Side-chain replacements in a minibinder against a GCN5-related N-acetyltransferase

The target was a GCN5-related N-acetyltransferase from Saprospirales.

Target sequence: MQNIYLIREGTIAEVVGLSLLIPEFSAPYQEDEYTLRLQGVPSLILVAEHADRVVGFKVGYAKRAEIFYSWMGAVLPEYRQAGVAKALAQAQENWAKLHGFQFIQCKTRNRLKAMLHFALGNGFDIIGVEKREVVGEYRILLQKFL

Starting binder sequence: MKKPTLTKKEALEIAKEIEKKVPGDPFIKDLGVTPENNALAVQFPKNKDGKKFIYAIIPYKKE

Computed backbone of the complex, before any changes:
Amino acid sequence: MQNIYLIREGTIAEVVGLSLLIPEFSAPYQEDEYTLRLQGVPSLILVAEHADRVVGFKVGYAKRAEIFYSWMGAVLPEYRQAGVAKALAQAQENWAKLHGFQFIQCKTRNRLKAMLHFALGNGFDIIGVEKREVVGEYRILLQKFL
Amino acid sequence: MKKPTLTKKEALEIAKEIEKKVPGDPFIKDLGVTPENNALAVQFPKNKDGKKFIYAIIPYKKE
């Protein structure tokens, strides 16, 4: 029991609350940004629990009829490397597949090498680059066929 | 992060106990997480009432 995590649907409030505790997020989005981004489209908010505490999340929405966009996700540092991120990704991919999406896309900054390695290791392909002033700030576009 | 202390065998025993208590046809799968860490997932069937859990995740040590 102590080493068990539960994945479920969550709320914007839970995601916002947890994002304040993620050290990599220098300016985490507030509830109004999440509400605006998710309104009017099919969307999914997933959270991971450990001992009734939310320790991770993953949020995505329909970018196009056939493309689900994995927009935000994080796991509290002390709960990383226990499979939580993988489980959240699996749940999101399964949901997207069941809801008729053919692809999942995501975007990450070039300097965030751990995120790139995670995506590539989970079967994503690099499909493009959005250049910025600094190479480390390029946005790497990734896509996985479902 | 608290490193997993369970062996794969112990994690499977926990997963099977959860499976017995979940109605419908849950199933167990291995996530294959990283070279260092693995986890079993027990997938819950859709639940129409209350909290809707999707997975129970049981981390275990890779040898």
């Amino acid at each position: 029991m102590q080493n068990i995590y539960l994945i479920r649907e969550g709320t914007i409030a839970e995601v916002v609350g947890l994002s304040l505790l993620i050290p990599e997020f220098s300016a985490p989005y507030q509830e109004d940004e999440y509400t605006l981004r998710l309104q009017g489209v099919p969307s999914l908010i997933l959270v991971a629990e450990h001992a009734d505490r939310v320790v991770g999340f993953k949020v995505g929405y329909a970018k196009r009829a056939e493309i689900f966009y994995s927009w935000m996700g994080a796991v509290l540092p002390e709960y990383r490397q226990a499979g939580v991120a993988k489980a959240l990704a699996q749940a999101q991919e399964n949901w997207a597949k069941l809801h008729g999406f053919q692809f999942i896309q995501c975007k990450t900054r070039n300097r965030l090498k751990a995120m790139l390695h995670f995506a590539l290791g989970n079967g994503f392909d690099i499909i493009g680059v959005e250049k910025r002033e600094v190479v480390g700030e390029y946005r790497i576009l990734l896509q996985k066929f479902l | 992060m608290k490193k997993p202390t369970l062996t794969k065998k112990e994690a499977l025993e926990i997963a099977k106990e959860i499976e017995k208590k979940v109605p419908g046809d849950p199933f167990i799968k291995d996530l294959g997480v990283t070279p260092e860490n693995n986890a079993l997932a027990v997938q819950f069937p859709k639940n129409k009432d209350g909290k809707k859990f999707i997975y129970a995740i049981i981390p275990y040590k890779k040898e």

None of these binders was made or assayed, and all structures and effects on binding were computed.

In step 1, p.Leu6Phe and p.Phe53Glu, both in binder loops, were predicted to weaken binding greatly relative to the starting design, which remained the reference. Binder Leu6 had only grazed target Asn3, whereas Phe53 had rested against target Leu6 and Arg8. The variant could not be placed reliably on the target. Glutamate might complement an arginine but would cover a leucine poorly, although neither replacement was examined alone.

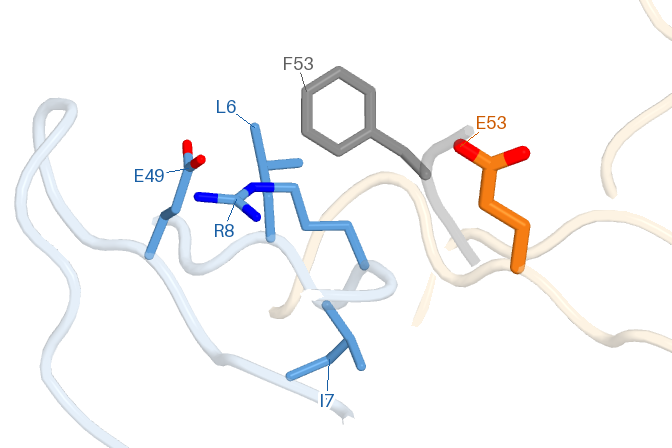
The p.Phe53Glu replacement, laid onto the reference pose near target Leu6, Ile7, Arg8 and Glu49, with the old side chain gray, the new one orange and target residues blue. Only one of the repeated predictions is pictured each time, with dashes for its possible hydrogen bonds; some don't hold up in repeat predictions, and the text doesn't count them.

Step 2 combined p.Val33Leu in strand 1 with p.Tyr55Phe in strand 3; predicted binding was about the same, and neither was kept. Leu33 lost the contact that valine had made with target Gly83. Phe55 retained the backbone hydrogen bond to target Ile7 and the packing against Ile7, Gln90 and Ala91, but lacked tyrosine's hydrogen bond to Asn94. The hydroxyl therefore appeared dispensable.

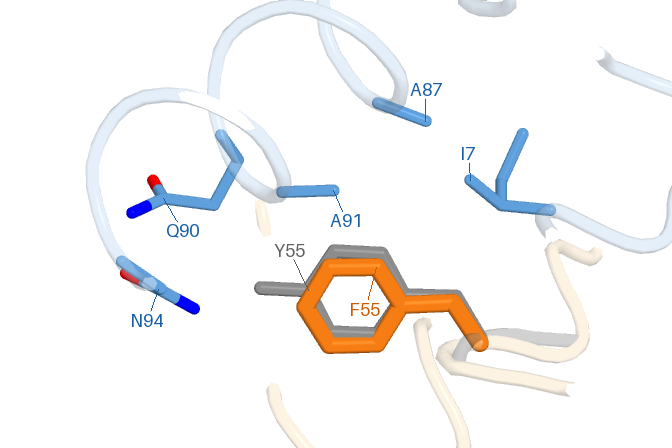
The p.Tyr55Phe replacement with target Ile7, Ala87, Gln90, Ala91 and Asn94.

With p.Lys29Arg in strand 1 and p.Ala56Phe in strand 3, the step 3 variant was expected to be a much weaker binder and was discarded. Lys29 had hydrogen-bonded to target Gln90, and Ala56 had lightly touched target Ile4, Tyr5 and Leu6. No dependable complex emerged. A phenyl ring may have fitted poorly in alanine's place, but arginine could also have contributed.

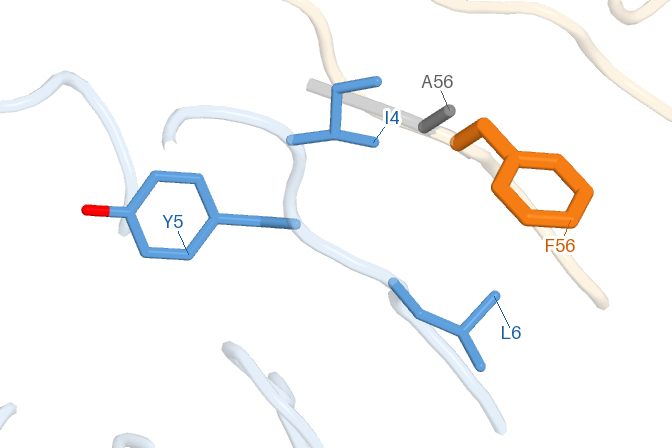
The p.Ala56Phe replacement beside target Ile4, Tyr5 and Leu6.

Step 4 introduced p.Lys2Arg, p.Val33Lys, p.Phe53Leu and p.Ile54Phe, which left predicted binding essentially unchanged and were not adopted. In strand 3, Phe54 reached beyond target Ile7 and Arg8 to Glu9, Leu46, Ala91 and Trp95, while binder Lys52 gained a backbone hydrogen bond to Glu9. Arg2 exchanged a backbone bond with target Glu78 for packing against Glu78 and Tyr79 and a hydrogen bond to the latter. However, Lys33 lost target Gly83 and Leu53 lost target Arg8, so gains and losses may have cancelled.

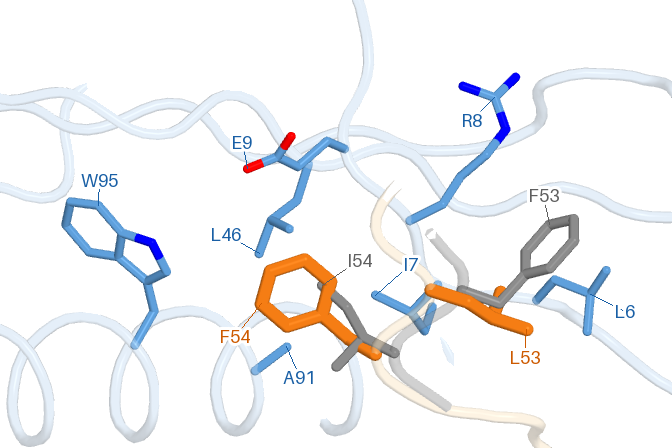
The p.Ile54Phe and p.Phe53Leu replacements with target Leu6 through Glu9, Leu46, Ala91 and Trp95.

In step 5, p.Lys29Phe, p.Ala39Val, p.Lys52Met and p.Ala56Gly made the design far less likely to bind, by the model, and the reference stood. Its position on the target was uncertain. Phenylalanine could not supply lysine's hydrogen bond to target Gln90, and glycine may have loosened strand 3. Ala39 in strand 2 had only brushed target Ala82, as loop residue Lys52 had target Ile7 through Glu9, so their contacts offered little explanation.

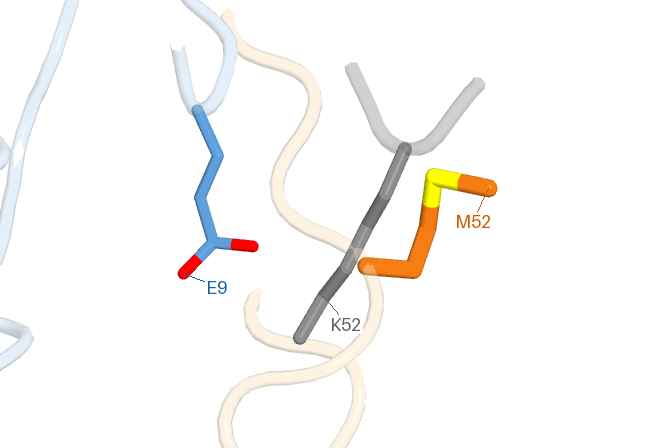
The p.Lys52Met replacement near target Glu9.

Step 6 paired p.Leu31Phe with p.Ala56Leu; predicted binding was weaker, and both were dropped. Leu31 in strand 1 had lain against Lys86, Ala87 and Gln90 of a target helix. The variant gave no trustworthy arrangement, so crowding by either larger side chain was only a possibility.

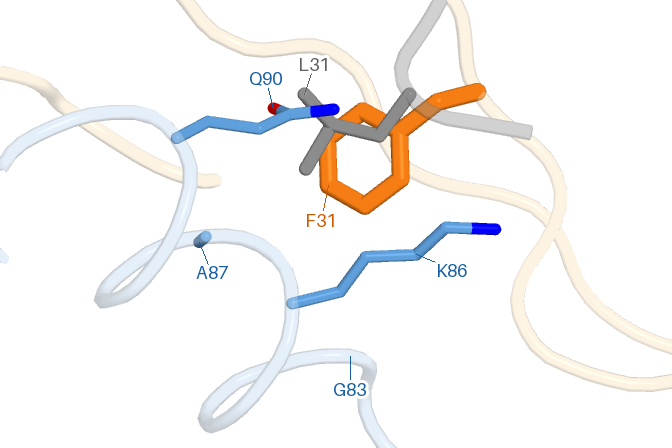
The p.Leu31Phe replacement with target Gly83, Lys86, Ala87 and Gln90.

The step 7 replacements, p.Lys2Pro in the N-terminal loop and p.Ala41Leu in strand 2, were predicted to strengthen binding, and the variant became the reference. Ala41 had made no lasting target contact, whereas Leu41 reached target Ala87, which binder Leu31 ceased to cover. Binder Phe44 also gained contact with target Leu6. Proline, which has no backbone amide hydrogen, lost the bond to target Glu78. The added nonpolar packing plausibly outweighed that loss, though the replacements were not separated.

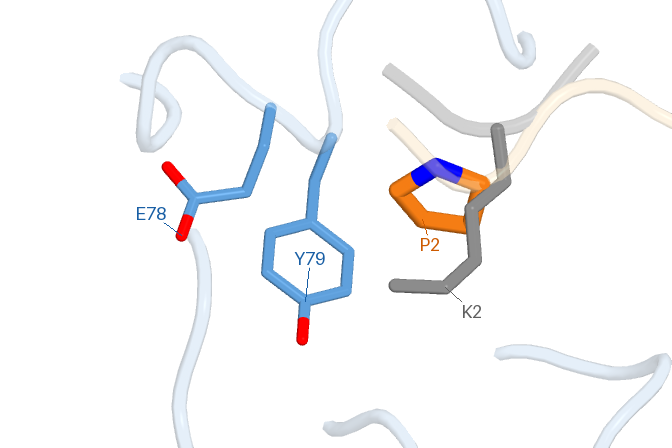
The p.Lys2Pro replacement near target Glu78 and Tyr79.

Step 8 comprised p.Lys29Glu, p.Val42Ile, p.Phe53Arg and p.Tyr55Ala, giving a design that was expected to be a weaker binder and was set aside. Glu29 lost the hydrogen bond to target Gln90. Arg53 kept target Leu6 but lost Arg8, possibly through charge repulsion. Ala55 held its backbone bond and packing with target Ile7 but no longer reached Ala87, Gln90 or Ala91. Position 42 stayed off the interface, and contacts elsewhere were both gained and lost, leaving no single identifiable cause.

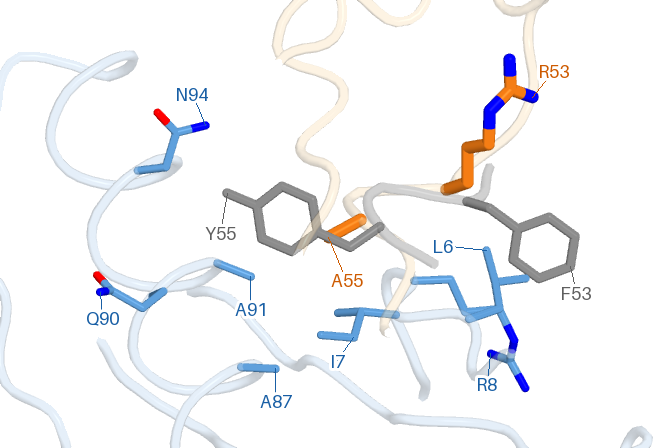
The p.Tyr55Ala and p.Phe53Arg replacements with target Leu6 through Arg8, Ala87, Gln90, Ala91 and Asn94.

Step 9 comprised p.Thr34Asn, p.Tyr55Ala, p.Ile57Leu and p.Ile58Val; predicted binding was stronger, and all were carried forward. In strand 3, Leu57 kept its backbone bond to target Tyr5 and its packing against Tyr5 and Ala87, while trading Ile7 for Gly83 and Val84. Asn34 gained a hydrogen bond to target Gln81, and Val58 settled against target Ile4. Ala55 again lost the target helix, but binder Leu31 and Leu41 gained contacts there. Because those last shifts also occurred in step 8, the accompanying replacements probably decided the difference.

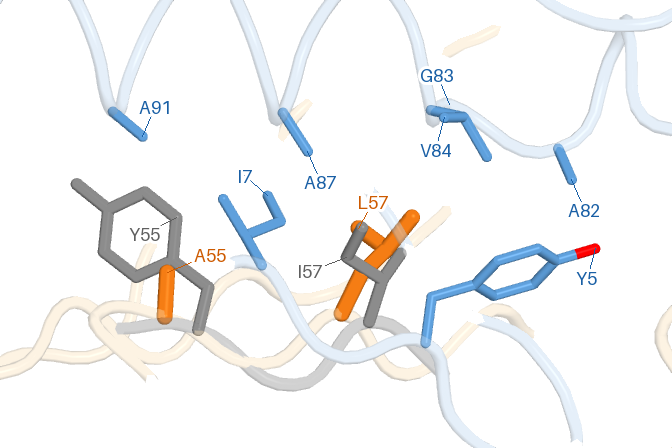
The p.Ile57Leu and p.Tyr55Ala replacements with target Tyr5, Ile7, Ala82 through Val84, Ala87 and Ala91.

In step 10, p.Gly32Ser alone made the design more likely to bind, by the model, and entered the reference. This strand 1 position kept its backbone hydrogen bond to target Lys86, while binder Leu31 lost its own bond to Lys86 and its packing against target Ala87. The contacts thus did not explain the gain. Serine is less flexible than glycine and may have steadied the strand.

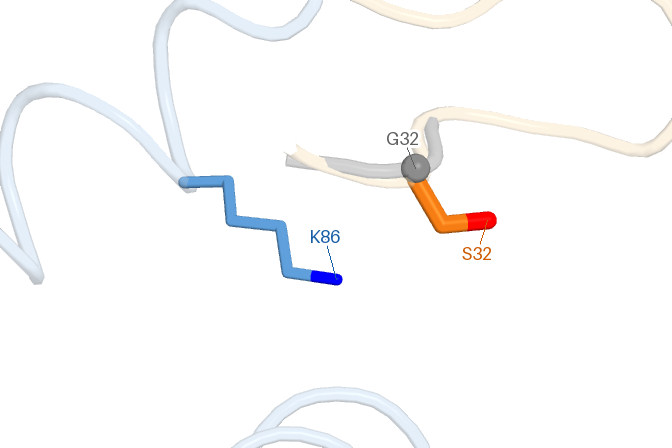
The p.Gly32Ser replacement beside target Lys86.

Step 11 brought p.Ile18Met, p.Asn34Asp, p.Pro45Met and p.Ile54Thr, which were predicted to weaken binding sharply and were rejected. Thr54 lost isoleucine's backbone bond to target Ile7 and its packing against Ile7 and Leu46, and binder Lys29 lost its bond to target Gln90. Asp34 exchanged target Gln81 for a salt bridge with Lys86. Met18 in the binder helix still met target Ile4, and loop position 45 remained peripheral. Disrupted strand pairing at the smaller, polar Thr54 was a plausible but unisolated cause.

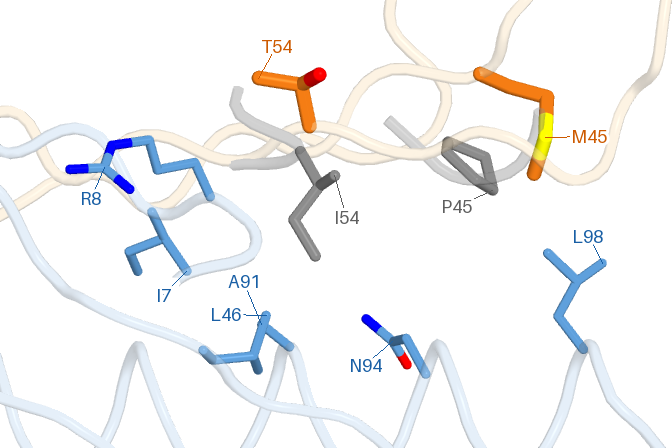
The p.Ile54Thr and p.Pro45Met replacements with target Ile7, Arg8, Leu46, Ala91, Asn94 and Leu98.

After p.Phe27Ile and p.Ser32Asp, both in strand 1, the step 12 design was expected to be a stronger binder and became the reference. Ile27 gave up a marginal contact with target Asn94, Asp32 preserved the backbone bond to target Lys86, and binder Asn37 regained a hydrogen bond to the backbone of target Gln81. Aspartate, like serine, would restrain the strand more than glycine, and its charge might suit Lys86. No salt bridge appeared, however, and credit could not be assigned.

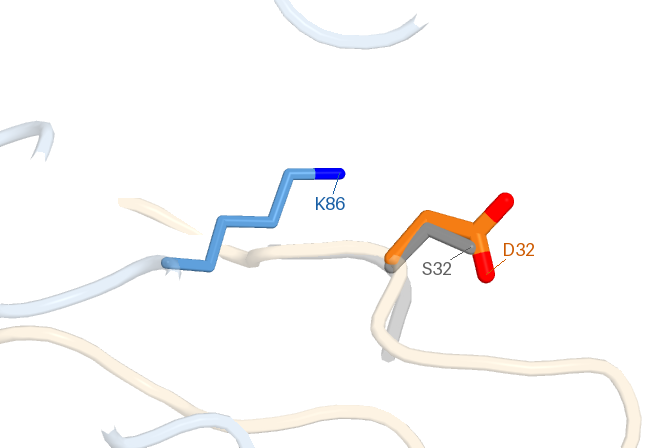
The p.Ser32Asp replacement beside target Lys86.

Step 13, p.Lys29Leu alone, made little difference to predicted binding and was not retained. Leucine rested against target Gln90 instead of hydrogen-bonding to it, and binder Leu31 recovered target Ala87. Packing could apparently substitute for this polar contact.

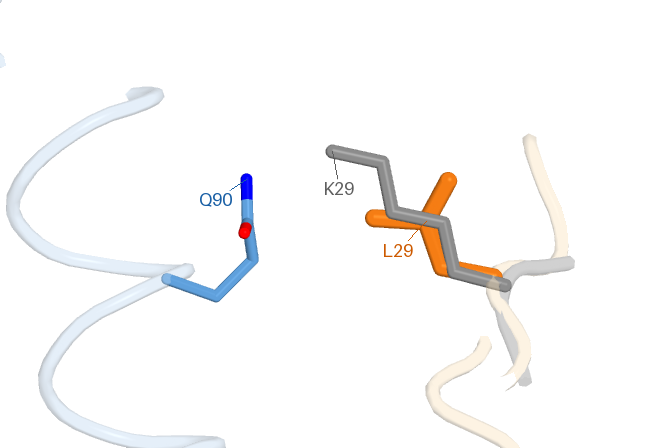
The p.Lys29Leu replacement beside target Gln90.

In step 14, p.Lys29Leu together with p.Gln43Ile was predicted to weaken binding, so the reference was unchanged. Leu29 behaved as before, and Ile43 in strand 2 pressed against target Asn94, which glutamine had scarcely touched. Binder Phe53 lost target Leu6 and gained Ala91, Lys52 left target Arg8, and Lys51 met target His99. Comparison with step 13 implicated p.Gln43Ile, perhaps because a branched, nonpolar side chain beside the polar Asn94 displaced the neighboring binder loop.

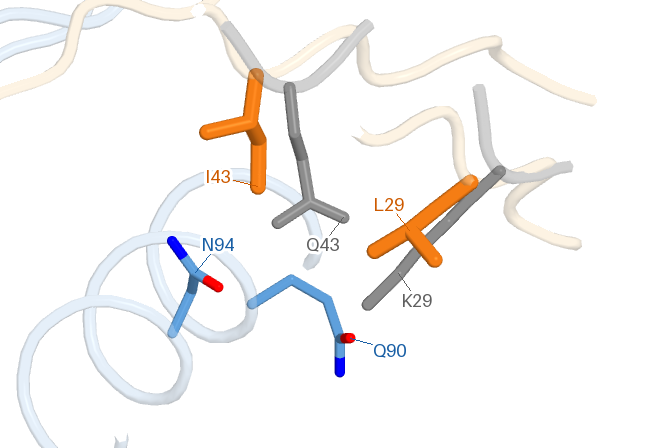
The p.Lys29Leu and p.Gln43Ile replacements with target Gln90 and Asn94.

With the loop replacements p.Lys46Pro and p.Asp49Asn in step 15, predicted binding was comparable, and neither was taken forward. Neither original residue had engaged the target consistently. Pro46 merely skimmed target Leu98 and Asn49 made no stable contact, consistent with tolerant positions outside the main interface.

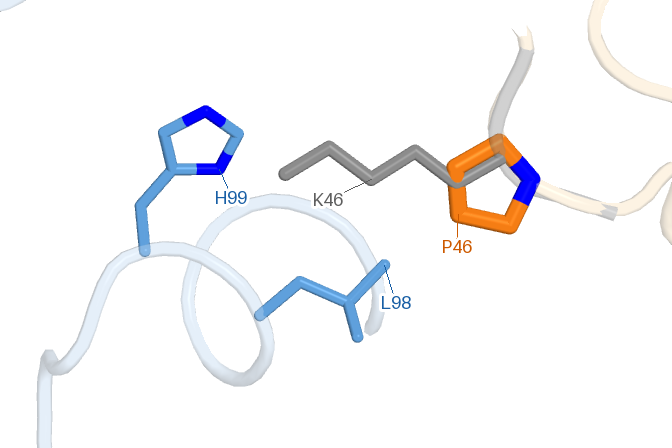
The p.Lys46Pro replacement near target Leu98 and His99.

Step 16 combined p.Pro2Ser, p.Leu41Asn, p.Lys52Glu and p.Ala56Asp; by the model, the variant was much less likely to bind, and it was not kept. No reliable binding geometry was obtained. Pro2 had lacked stable target contacts, and Glu52 might have relieved the repulsion between Lys52 and target Arg8. Any such benefit may have been outweighed by losing the leucine that covered target Ala87 and Gln90, or by placing aspartate, a poor strand former, in strand 3.

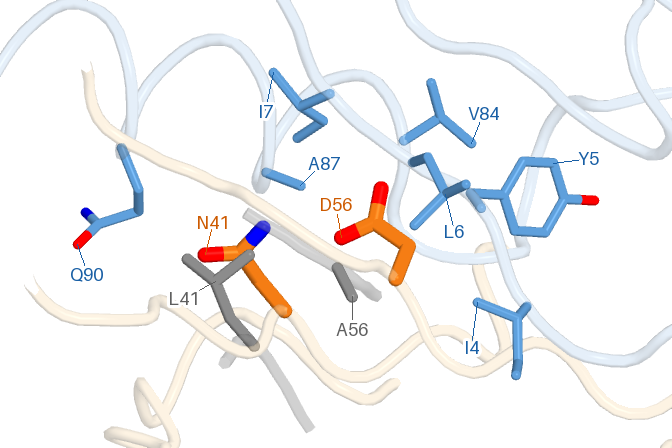
The p.Ala56Asp and p.Leu41Asn replacements, laid onto the reference pose, with target Ile4 through Ile7, Val84, Ala87 and Gln90.

The best design was that of step 12, with a confidently modelled interface and far stronger predicted binding than the start. It carried p.Lys2Pro, p.Phe27Ile, p.Gly32Asp, p.Thr34Asn, p.Ala41Leu, p.Tyr55Ala, p.Ile57Leu and p.Ile58Val.

Final binder sequence: MPKPTLTKKEALEIAKEIEKKVPGDPIIKDLDVNPENNALLVQFPKNKDGKKFIAALVPYKKE

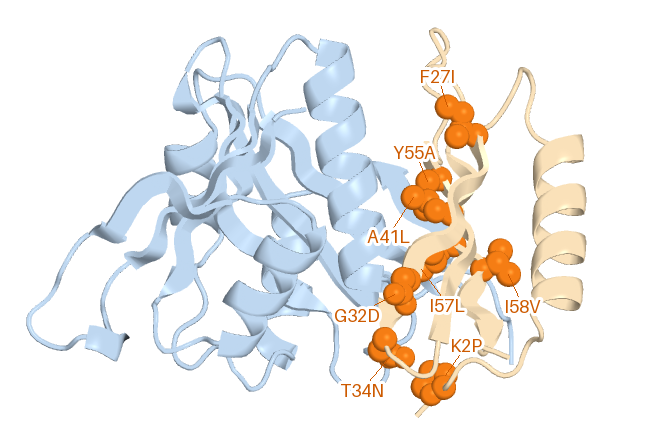
The final complex, with the target pale blue, the binder pale orange and side chains differing from the start as orange spheres.

Overall, the predictions favored a binder strand paired with the target's N-terminal strand, through backbone bonds from positions 54 and 55 to target Ile7 and from 57 to target Tyr5. They favored a sizeable hydrophobic residue at 54, leucine at 57, and phenylalanine at 53 over target Leu6 and Arg8, while alanine sufficed at 55. Against the target helix and the loop before it, the preferred design used nonpolar Leu31, Val33, Leu41 and Pro59, with serine or aspartate rather than glycine at 32 and either lysine or leucine tolerated at 29. Changes to avoid, inferred from combined replacements, were polar residues at 41 or 54, charged residues at 53, isoleucine at 43, and exchanging Ala56 for larger, smaller or charged residues.